# Fitting an antibody Fv to a RelE family toxin

This site on a type II toxin-antitoxin RelE family toxin from Nocardiaceae poses a problem of mixed chemistry. Acidic, basic and aromatic side chains lie close together on a largely helical surface, so a binder has to accommodate opposite charges alongside nonpolar rings. Every structure here, and every gain, loss or neutral result, is a computational estimate rather than a measurement.

Target: MTPNRYSVTFTSSAKRDLKKIAKHDRKLATDLLDFAENLGGNPRPHGCTKLTDREGYRVRFGDFRILYLVLDKEVEVHVFRVGDRKEVY

Starting Fv: VH: QVQLVESGGNVVQPGRSLRLSCTASGFDFGWFKMHWVRQAPDKGLEWVAIITGQVGRTFYADSVKGRFTISRDNSKDTLYLQMNSLRAEDTAVYYCAKEGYYYSPEYSVDVWGQGTTVTVSS VL: DIQMTQSPSTLSASVGDRVTITCRASQSVLSYLAWYQQKPGKAPKLLIYKASSLQSGVPSRFSGSGSGTEFTLTISGLQPDDFATYYCQQLNSGYTFGQGTKVEIK

Co-folded model of the target and the binder:
Amino acid sequence: MTPNRYSVTFTSSAKRDLKKIAKHDRKLATDLLDFAENLGGNPRPHGCTKLTDREGYRVRFGDFRILYLVLDKEVEVHVFRVGDRKEVY
Amino acid sequence: QVQLVESGGNVVQPGRSLRLSCTASGFDFGWFKMHWVRQAPDKGLEWVAIITGQVGRTFYADSVKGRFTISRDNSKDTLYLQMNSLRAEDTAVYYCAKEGYYYSPEYSVDVWGQGTTVTVSS
Amino acid sequence: DIQMTQSPSTLSASVGDRVTITCRASQSVLSYLAWYQQKPGKAPKLLIYKASSLQSGVPSRFSGSGSGTEFTLTISGLQPDDFATYYCQQLNSGYTFGQGTKVEIK
């Protein structure tokens, strides 16, 4: 049974990704942050994909991807990358 | 199929309150920004209020701030608009609408309900 | 709040014409602009998102362009089905609509 809400945290790398986006598009950076925080309510939403060559998942937001780990024991989601699809693969 | 169905529109006197509901189906409701947009008779579209997904941040047009409250219940896939201190100029068709930023078409309202009519008259 | 001004307010055109509708923002909205079509008694229908991306199922005679403060919707080869009112909407700061452009078929 899934807990009510996972705690969503961002790694230093993900925070740098968001800061870089915010320099040129504050709206997009805010929306990506809000979208990533939605993972707290459902860490494996429809449209998430398991990563092939490492642990974790990705979800799509337009042309952008959010890459994250789900730590079910800790009830945590760790976002570790945010970027345009060609920059994160 | 994505559907949005509004309800709660009525004829009321000025100063009264009314609560609109919008039931969503066919998508993961809690992930999407939801909008209320209104259209007075023979007038253009006017945005009313927006609420974000799980966190539920809210934004209001100046014309309704302090009188209207947008809310959502993600466990029931339902959007609400509480309208207090209604005025004649609030007379409109009220649309529930879904923003598409999770899956294309992002940064647009991609699905609209059929609307529910609110009439405020003496 | 960002003001959105459409021009013209009303436009008469013949089948086959190229029609252009302009939307101006009071400050930059980047590319966060959408275009909608609305027919009498119906809910609006999305045509264009992110200024220039065509929504699925919309005929290719519709196109959008622009960024920042000035945007256009173009209908190439106007059809009888295109009689409607068209609205732009910015989604950058607030969610403001233009006042609408009614396209009338001659």

Residues are numbered sequentially along each chain, not by an antibody scheme. Each design is compared with the parent, the best design up to that point.

## Heavy-chain Q54N and Y102L

In the parent, heavy-chain Gln54 (CDR-H2) lies against target Asn38 with a backbone hydrogen bond, and Tyr102 (CDR-H3) rests on target Phe35. Predicted binding is reduced, so the parent stays. The new complex cannot be placed reliably. A shorter amide or the lost aromatic ring could be responsible.

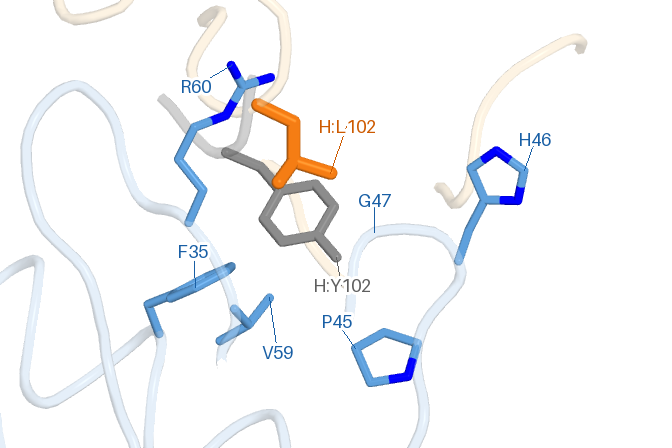
Heavy-chain Y102L near target Phe35, His46 and Arg60, with the old side chain gray, the new one orange and the target's residues blue. Dashes in these pictures mark polar contacts in a single prediction; the text counts only contacts that most of the models share.

## Heavy-chain K33G and V55T

Heavy-chain Lys33 (CDR-H1) forms a salt bridge with target Asp31, close to the like charge of target Lys27. Val55 (CDR-H2) touches target Glu37. Computed binding goes down sharply, and the edits are dropped. No dependable pose emerges, but glycine cannot form the salt bridge, which makes it the likelier cause.

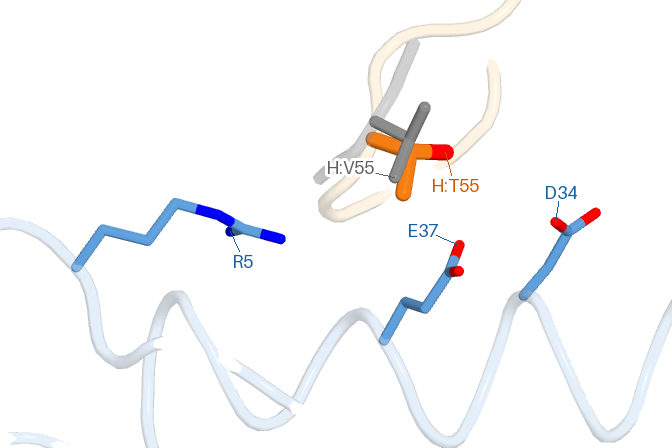
Heavy-chain V55T, overlaid on the parent's pose, near target Arg5, Asp34 and Glu37.

## Heavy-chain W31M and S104R

Heavy-chain Trp31 (CDR-H1) covers target Phe35, Asn38 and Pro45, with a backbone hydrogen bond to Asn38. Ser104 (CDR-H3) has no steady partner. Predicted binding is essentially unchanged, and the parent is retained. Met31 keeps only the Asn38 interactions, while Arg104 grazes target Phe61 and Gly62. Either the indole is replaceable here or the edits offset each other.

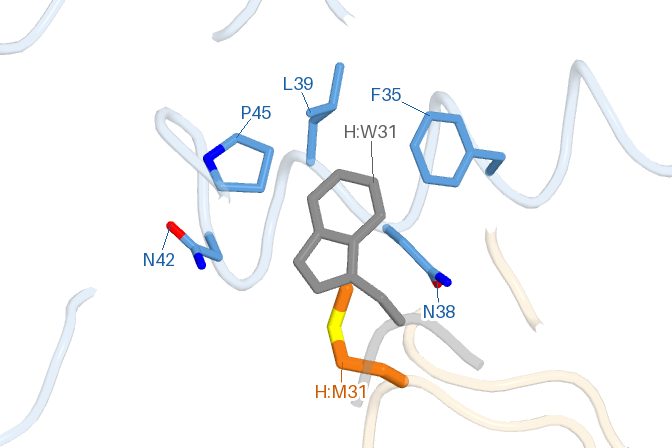
Heavy-chain W31M near target Phe35, Asn38 and Pro45.

## Heavy-chain K33R and Y101W

These edits replace heavy-chain Lys33, paired with target Asp31, and Tyr101 (CDR-H3), which only brushes target Phe35. The design is expected to enhance affinity and becomes the parent. Arg33, though still near target Lys27, bridges both Asp31 and Asp34. Trp101 lies across those aspartates and target Phe35 and Phe61. The broad guanidinium probably suits adjacent carboxylates, and the larger ring probably buries more surface, but their shares cannot be separated.

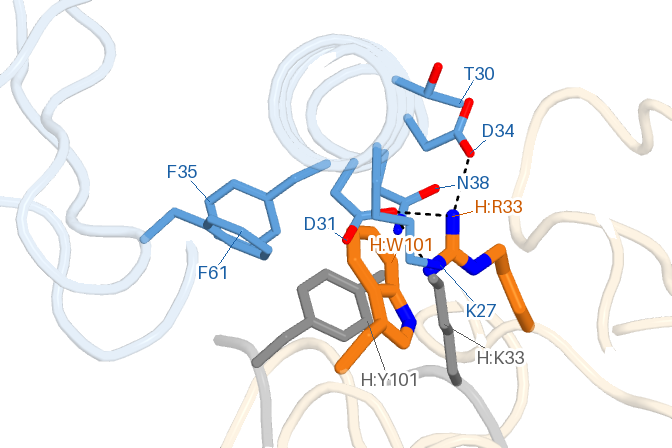
Heavy-chain Y101W and K33R near target Lys27, Asp31, Asp34, Phe35 and Phe61.

## Heavy-chain V55T and Y102T

Heavy-chain Val55 touches target Glu37, and Tyr102 now meets both target Phe35 and Phe61. Computed binding goes down, leaving the parent in place. Thr55 preserves the Glu37 contact, whereas Thr102 only skims target Phe35, Arg60 and Phe61, and heavy-chain Trp101 loses target Asp31. Poorer coverage of the phenylalanines is the more plausible cause.

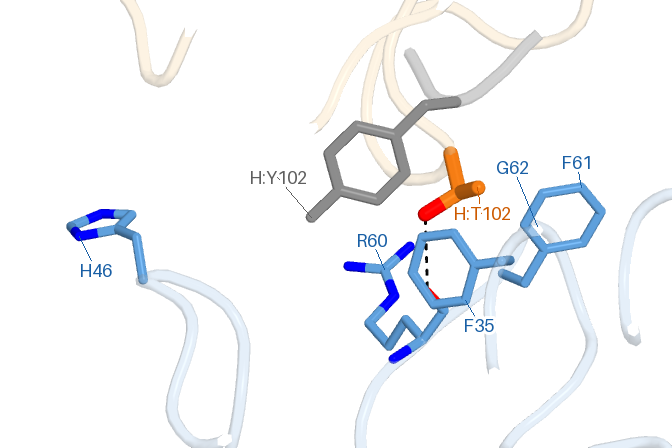
Heavy-chain Y102T near target Phe35, Arg60 and Phe61.

## Heavy-chain R57S

Heavy-chain Arg57 (CDR-H2) forms salt bridges with target Asp34 and Glu37. This lone edit is expected to reduce affinity greatly and is discarded. The binder's placement becomes uncertain. Serine has neither the charge nor the reach of arginine, suggesting that these bridges anchor the complex.

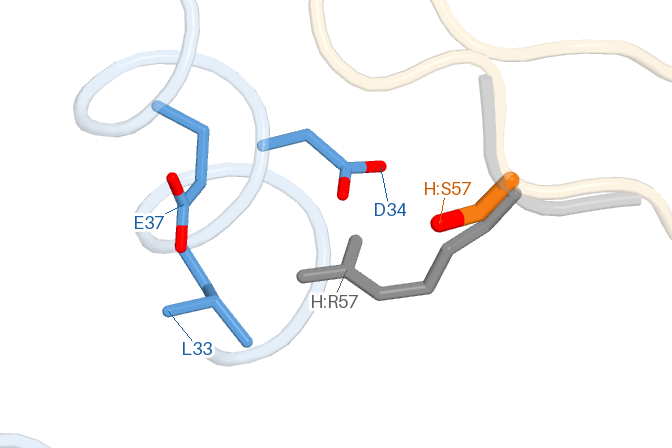
Heavy-chain R57S near target Leu33, Asp34 and Glu37.

## Heavy-chain W31D and light-chain L30G

Heavy-chain Trp31 sits over target Phe35, Asn38 and Pro45, while light-chain Leu30 (CDR-L1) leans on target Asp25. Predicted binding is much reduced, and neither edit is kept. There is no reliable pose to inspect. A carboxylate probably suits this largely nonpolar patch less well than methionine does, and glycine removes the leucine's packing.

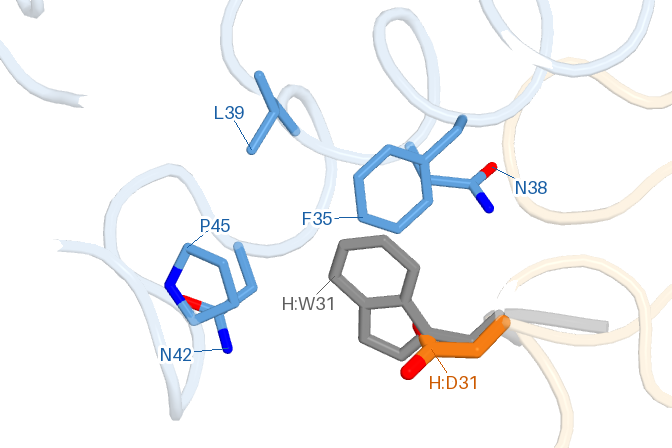
Heavy-chain W31D, overlaid on the parent's pose, near target Phe35, Asn38 and Pro45.

## Heavy-chain G30S and R57H

Heavy-chain Gly30 (CDR-H1) just reaches target Asn38, and Arg57 pairs with target Asp34 and Glu37. The parent stands, as computed binding goes down. Ser30 stays marginal, and His57 merely brushes Glu37. Histidine is shorter and mostly neutral, so the missing salt bridges probably explain the loss.

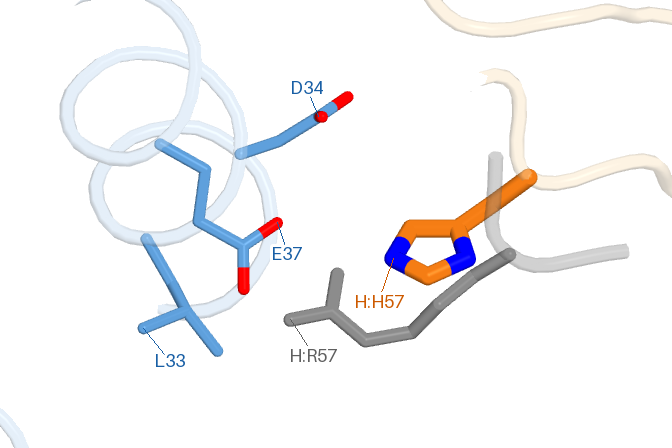
Heavy-chain R57H near target Leu33, Asp34 and Glu37.

## Heavy-chain T52E and Y107N

Heavy-chain Thr52 (CDR-H2) lightly touches target Asp34, and Tyr107 (CDR-H3) lies along target Lys27. The pair is expected to reduce affinity substantially and is set aside. The pose is unresolved, though Glu52 could repel Asp34, and asparagine offers less packing surface than tyrosine.

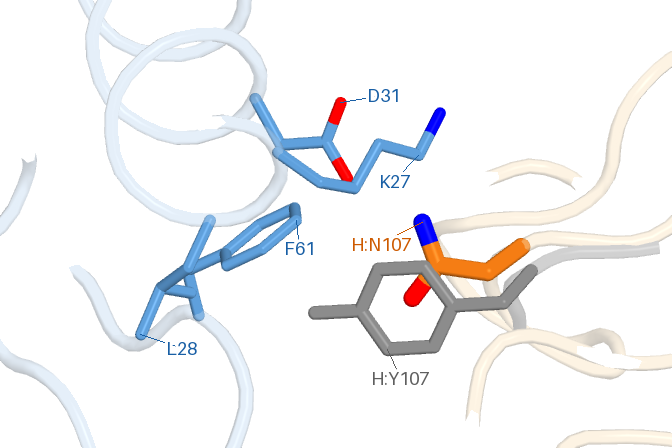
Heavy-chain Y107N, overlaid on the parent's pose, near target Lys27, Asp31 and Phe61.

## Heavy-chain R57F and Y102M

Heavy-chain Arg57 bridges target Asp34 and Glu37, while Tyr102 contacts target Phe35 and Phe61. Computed binding goes down steeply, so the parent continues. No trustworthy arrangement is found. Phenylalanine supplies bulk without charge, consistent with the acidic pair needing a cation, although Met102 may also contribute.

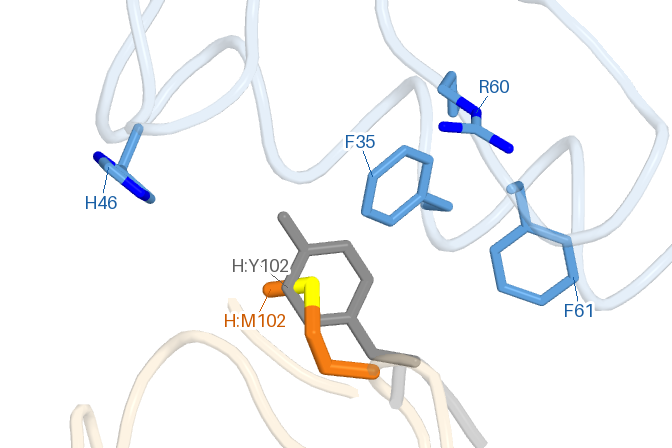
Heavy-chain Y102M, overlaid on the parent's pose, near target Phe35, Arg60 and Phe61.

## Heavy-chain Y103N and light-chain Y32H

Heavy-chain Tyr103 (CDR-H3) has no stable contact in this parent. Light-chain Tyr32 (CDR-L1) hydrogen-bonds to target Asp25 and rests against it and Lys27. Predicted binding is improved, and both edits carry forward. His32 keeps the hydrogen bond and the Lys27 contact, Asn103 remains unengaged, and light-chain Leu91 loses its backbone hydrogen bond to Lys27. These contacts do not explain the gain.

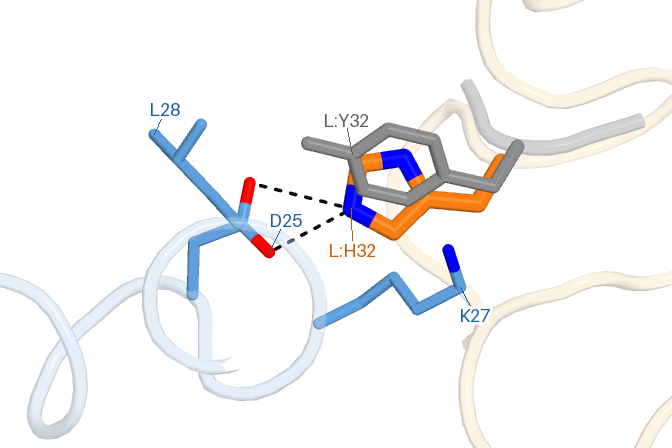
Light-chain Y32H near target Asp25, Lys27 and Leu28.

## Heavy-chain G53D and E99R

Heavy-chain Gly53 (CDR-H2) grazes target Asn38. Glu99 (CDR-H3) forms a salt bridge with target Lys27, near the like-charged Asp31. Predicted binding is severely reduced, and the edits are abandoned. The complex has no well-defined pose. Arg99 would turn attraction to Lys27 into repulsion, and Asp53 may crowd the helix near target Asp34.

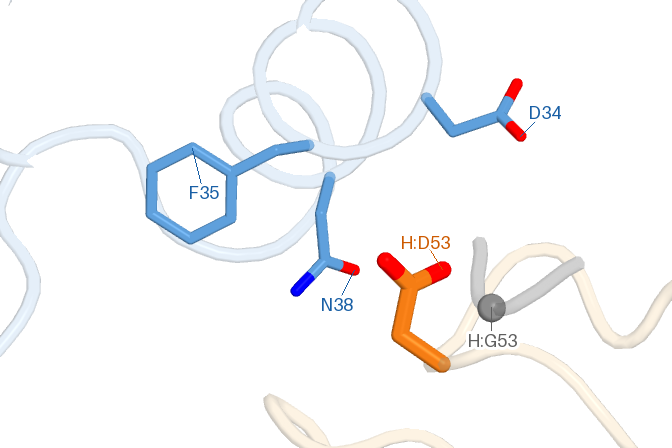
Heavy-chain G53D near target Asp34, Phe35 and Asn38.

## Heavy-chain Y102P and light-chain L30I

Heavy-chain Tyr102 spans target Phe35 and Phe61, and light-chain Leu30 meets target Asp25. The design is expected to reduce affinity and does not replace the parent. Pro102 retains only Phe35, and Ile30 scarcely reaches Asp25. The thinner packing apparently outweighs a hydrogen bond gained between light-chain Tyr95 and target Lys27.

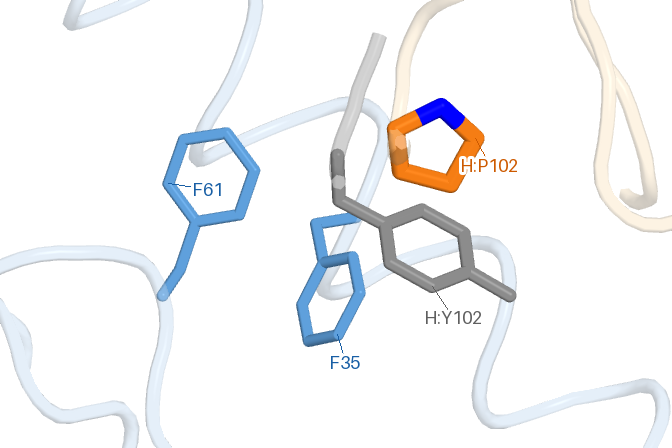
Heavy-chain Y102P near target Phe35 and Phe61, with the parent overlaid on the new pose.

## Heavy-chain G53N and Y107K

Heavy-chain Gly53 sits at the edge of target Asn38, and Tyr107 lies against target Lys27. Computed binding goes down a long way, and the parent is kept. Asn53 hydrogen-bonds to target Asn38 and the Asp34 backbone, and Lys107 bridges to target Asp31. However, heavy-chain Gln54 loses its backbone hydrogen bond to Asn38, and Tyr102 loses target Phe61. The new polar contacts may not repay their desolvation cost and the disturbance to their neighbors.

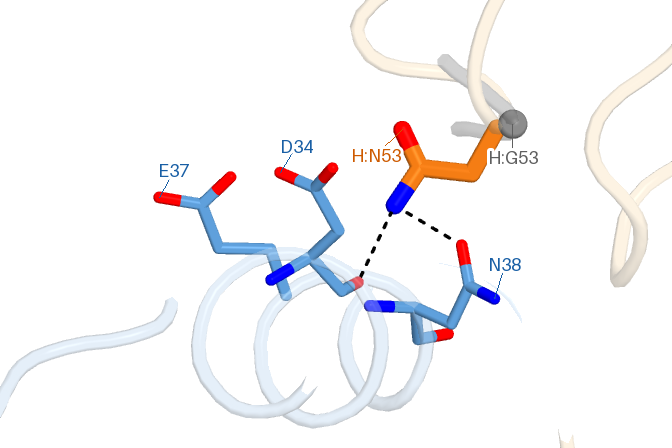
Heavy-chain G53N near target Asp34, Glu37 and Asn38.

## Light-chain L91D

Light-chain Leu91 (CDR-L3) makes only glancing contact with target Lys27. Predicted binding is greatly improved, and the edit is adopted. Asp91 forms a salt bridge with Lys27, and this charge match probably drives the gain. CDR-H3 contacts also shift: heavy-chain Asn103 meets target Phe61 and Tyr107 meets target Phe35, while Tyr102 leaves both.

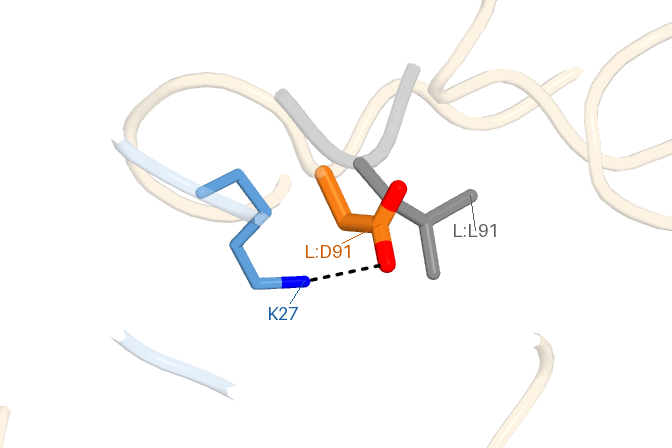
Light-chain L91D beside target Lys27.

## The resulting Fv

The best design carries heavy-chain K33R, Y101W and Y103N with light-chain Y32H and L91D. Its predicted binding is far better than that of the starting Fv, and its interface is modelled with confidence.

Final Fv: VH: QVQLVESGGNVVQPGRSLRLSCTASGFDFGWFRMHWVRQAPDKGLEWVAIITGQVGRTFYADSVKGRFTISRDNSKDTLYLQMNSLRAEDTAVYYCAKEGWYNSPEYSVDVWGQGTTVTVSS VL: DIQMTQSPSTLSASVGDRVTITCRASQSVLSHLAWYQQKPGKAPKLLIYKASSLQSGVPSRFSGSGSGTEFTLTISGLQPDDFATYYCQQDNSGYTFGQGTKVEIK

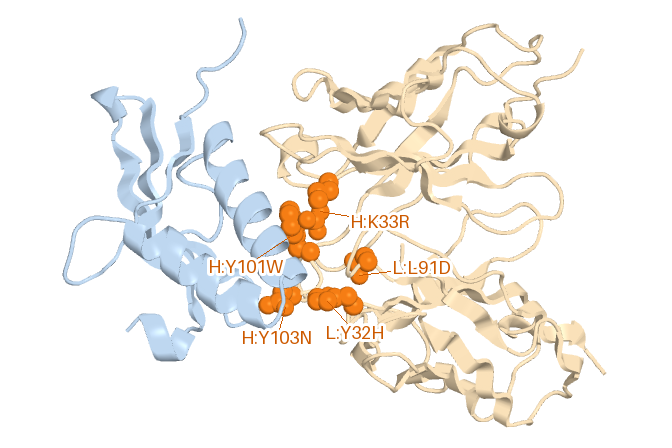
The whole final complex, with the target pale blue, the binder pale orange and side chains that differ from the start as orange spheres.

## What this target wants

The predictions favor matching each charged patch separately. Target Asp31, Asp34 and Glu37 suit long cations, supplied by heavy-chain Arg33 and Arg57. Target Lys27 suits a carboxylate at light-chain 91, and Asp25 a hydrogen-bonding ring at light-chain 32. Arg57 and Asp91 have the firmest support, since each position is tested alone.

Around target Phe35 and Phe61, the predictions favor broad rings such as heavy-chain Trp101, with heavy-chain Trp31 and Gln54 holding target Asn38. Every design replacing heavy-chain Tyr102 has lower computed binding, but each includes another edit, and that tyrosine's contacts lapse in the final complex.

Above all, the predictions argue against removing the charge at heavy-chain 57. Paired edits suggest also avoiding glycine at heavy-chain 33, acids at 31 and 52, larger residues at 53, charge reversal at 99 and loss of the ring at 107.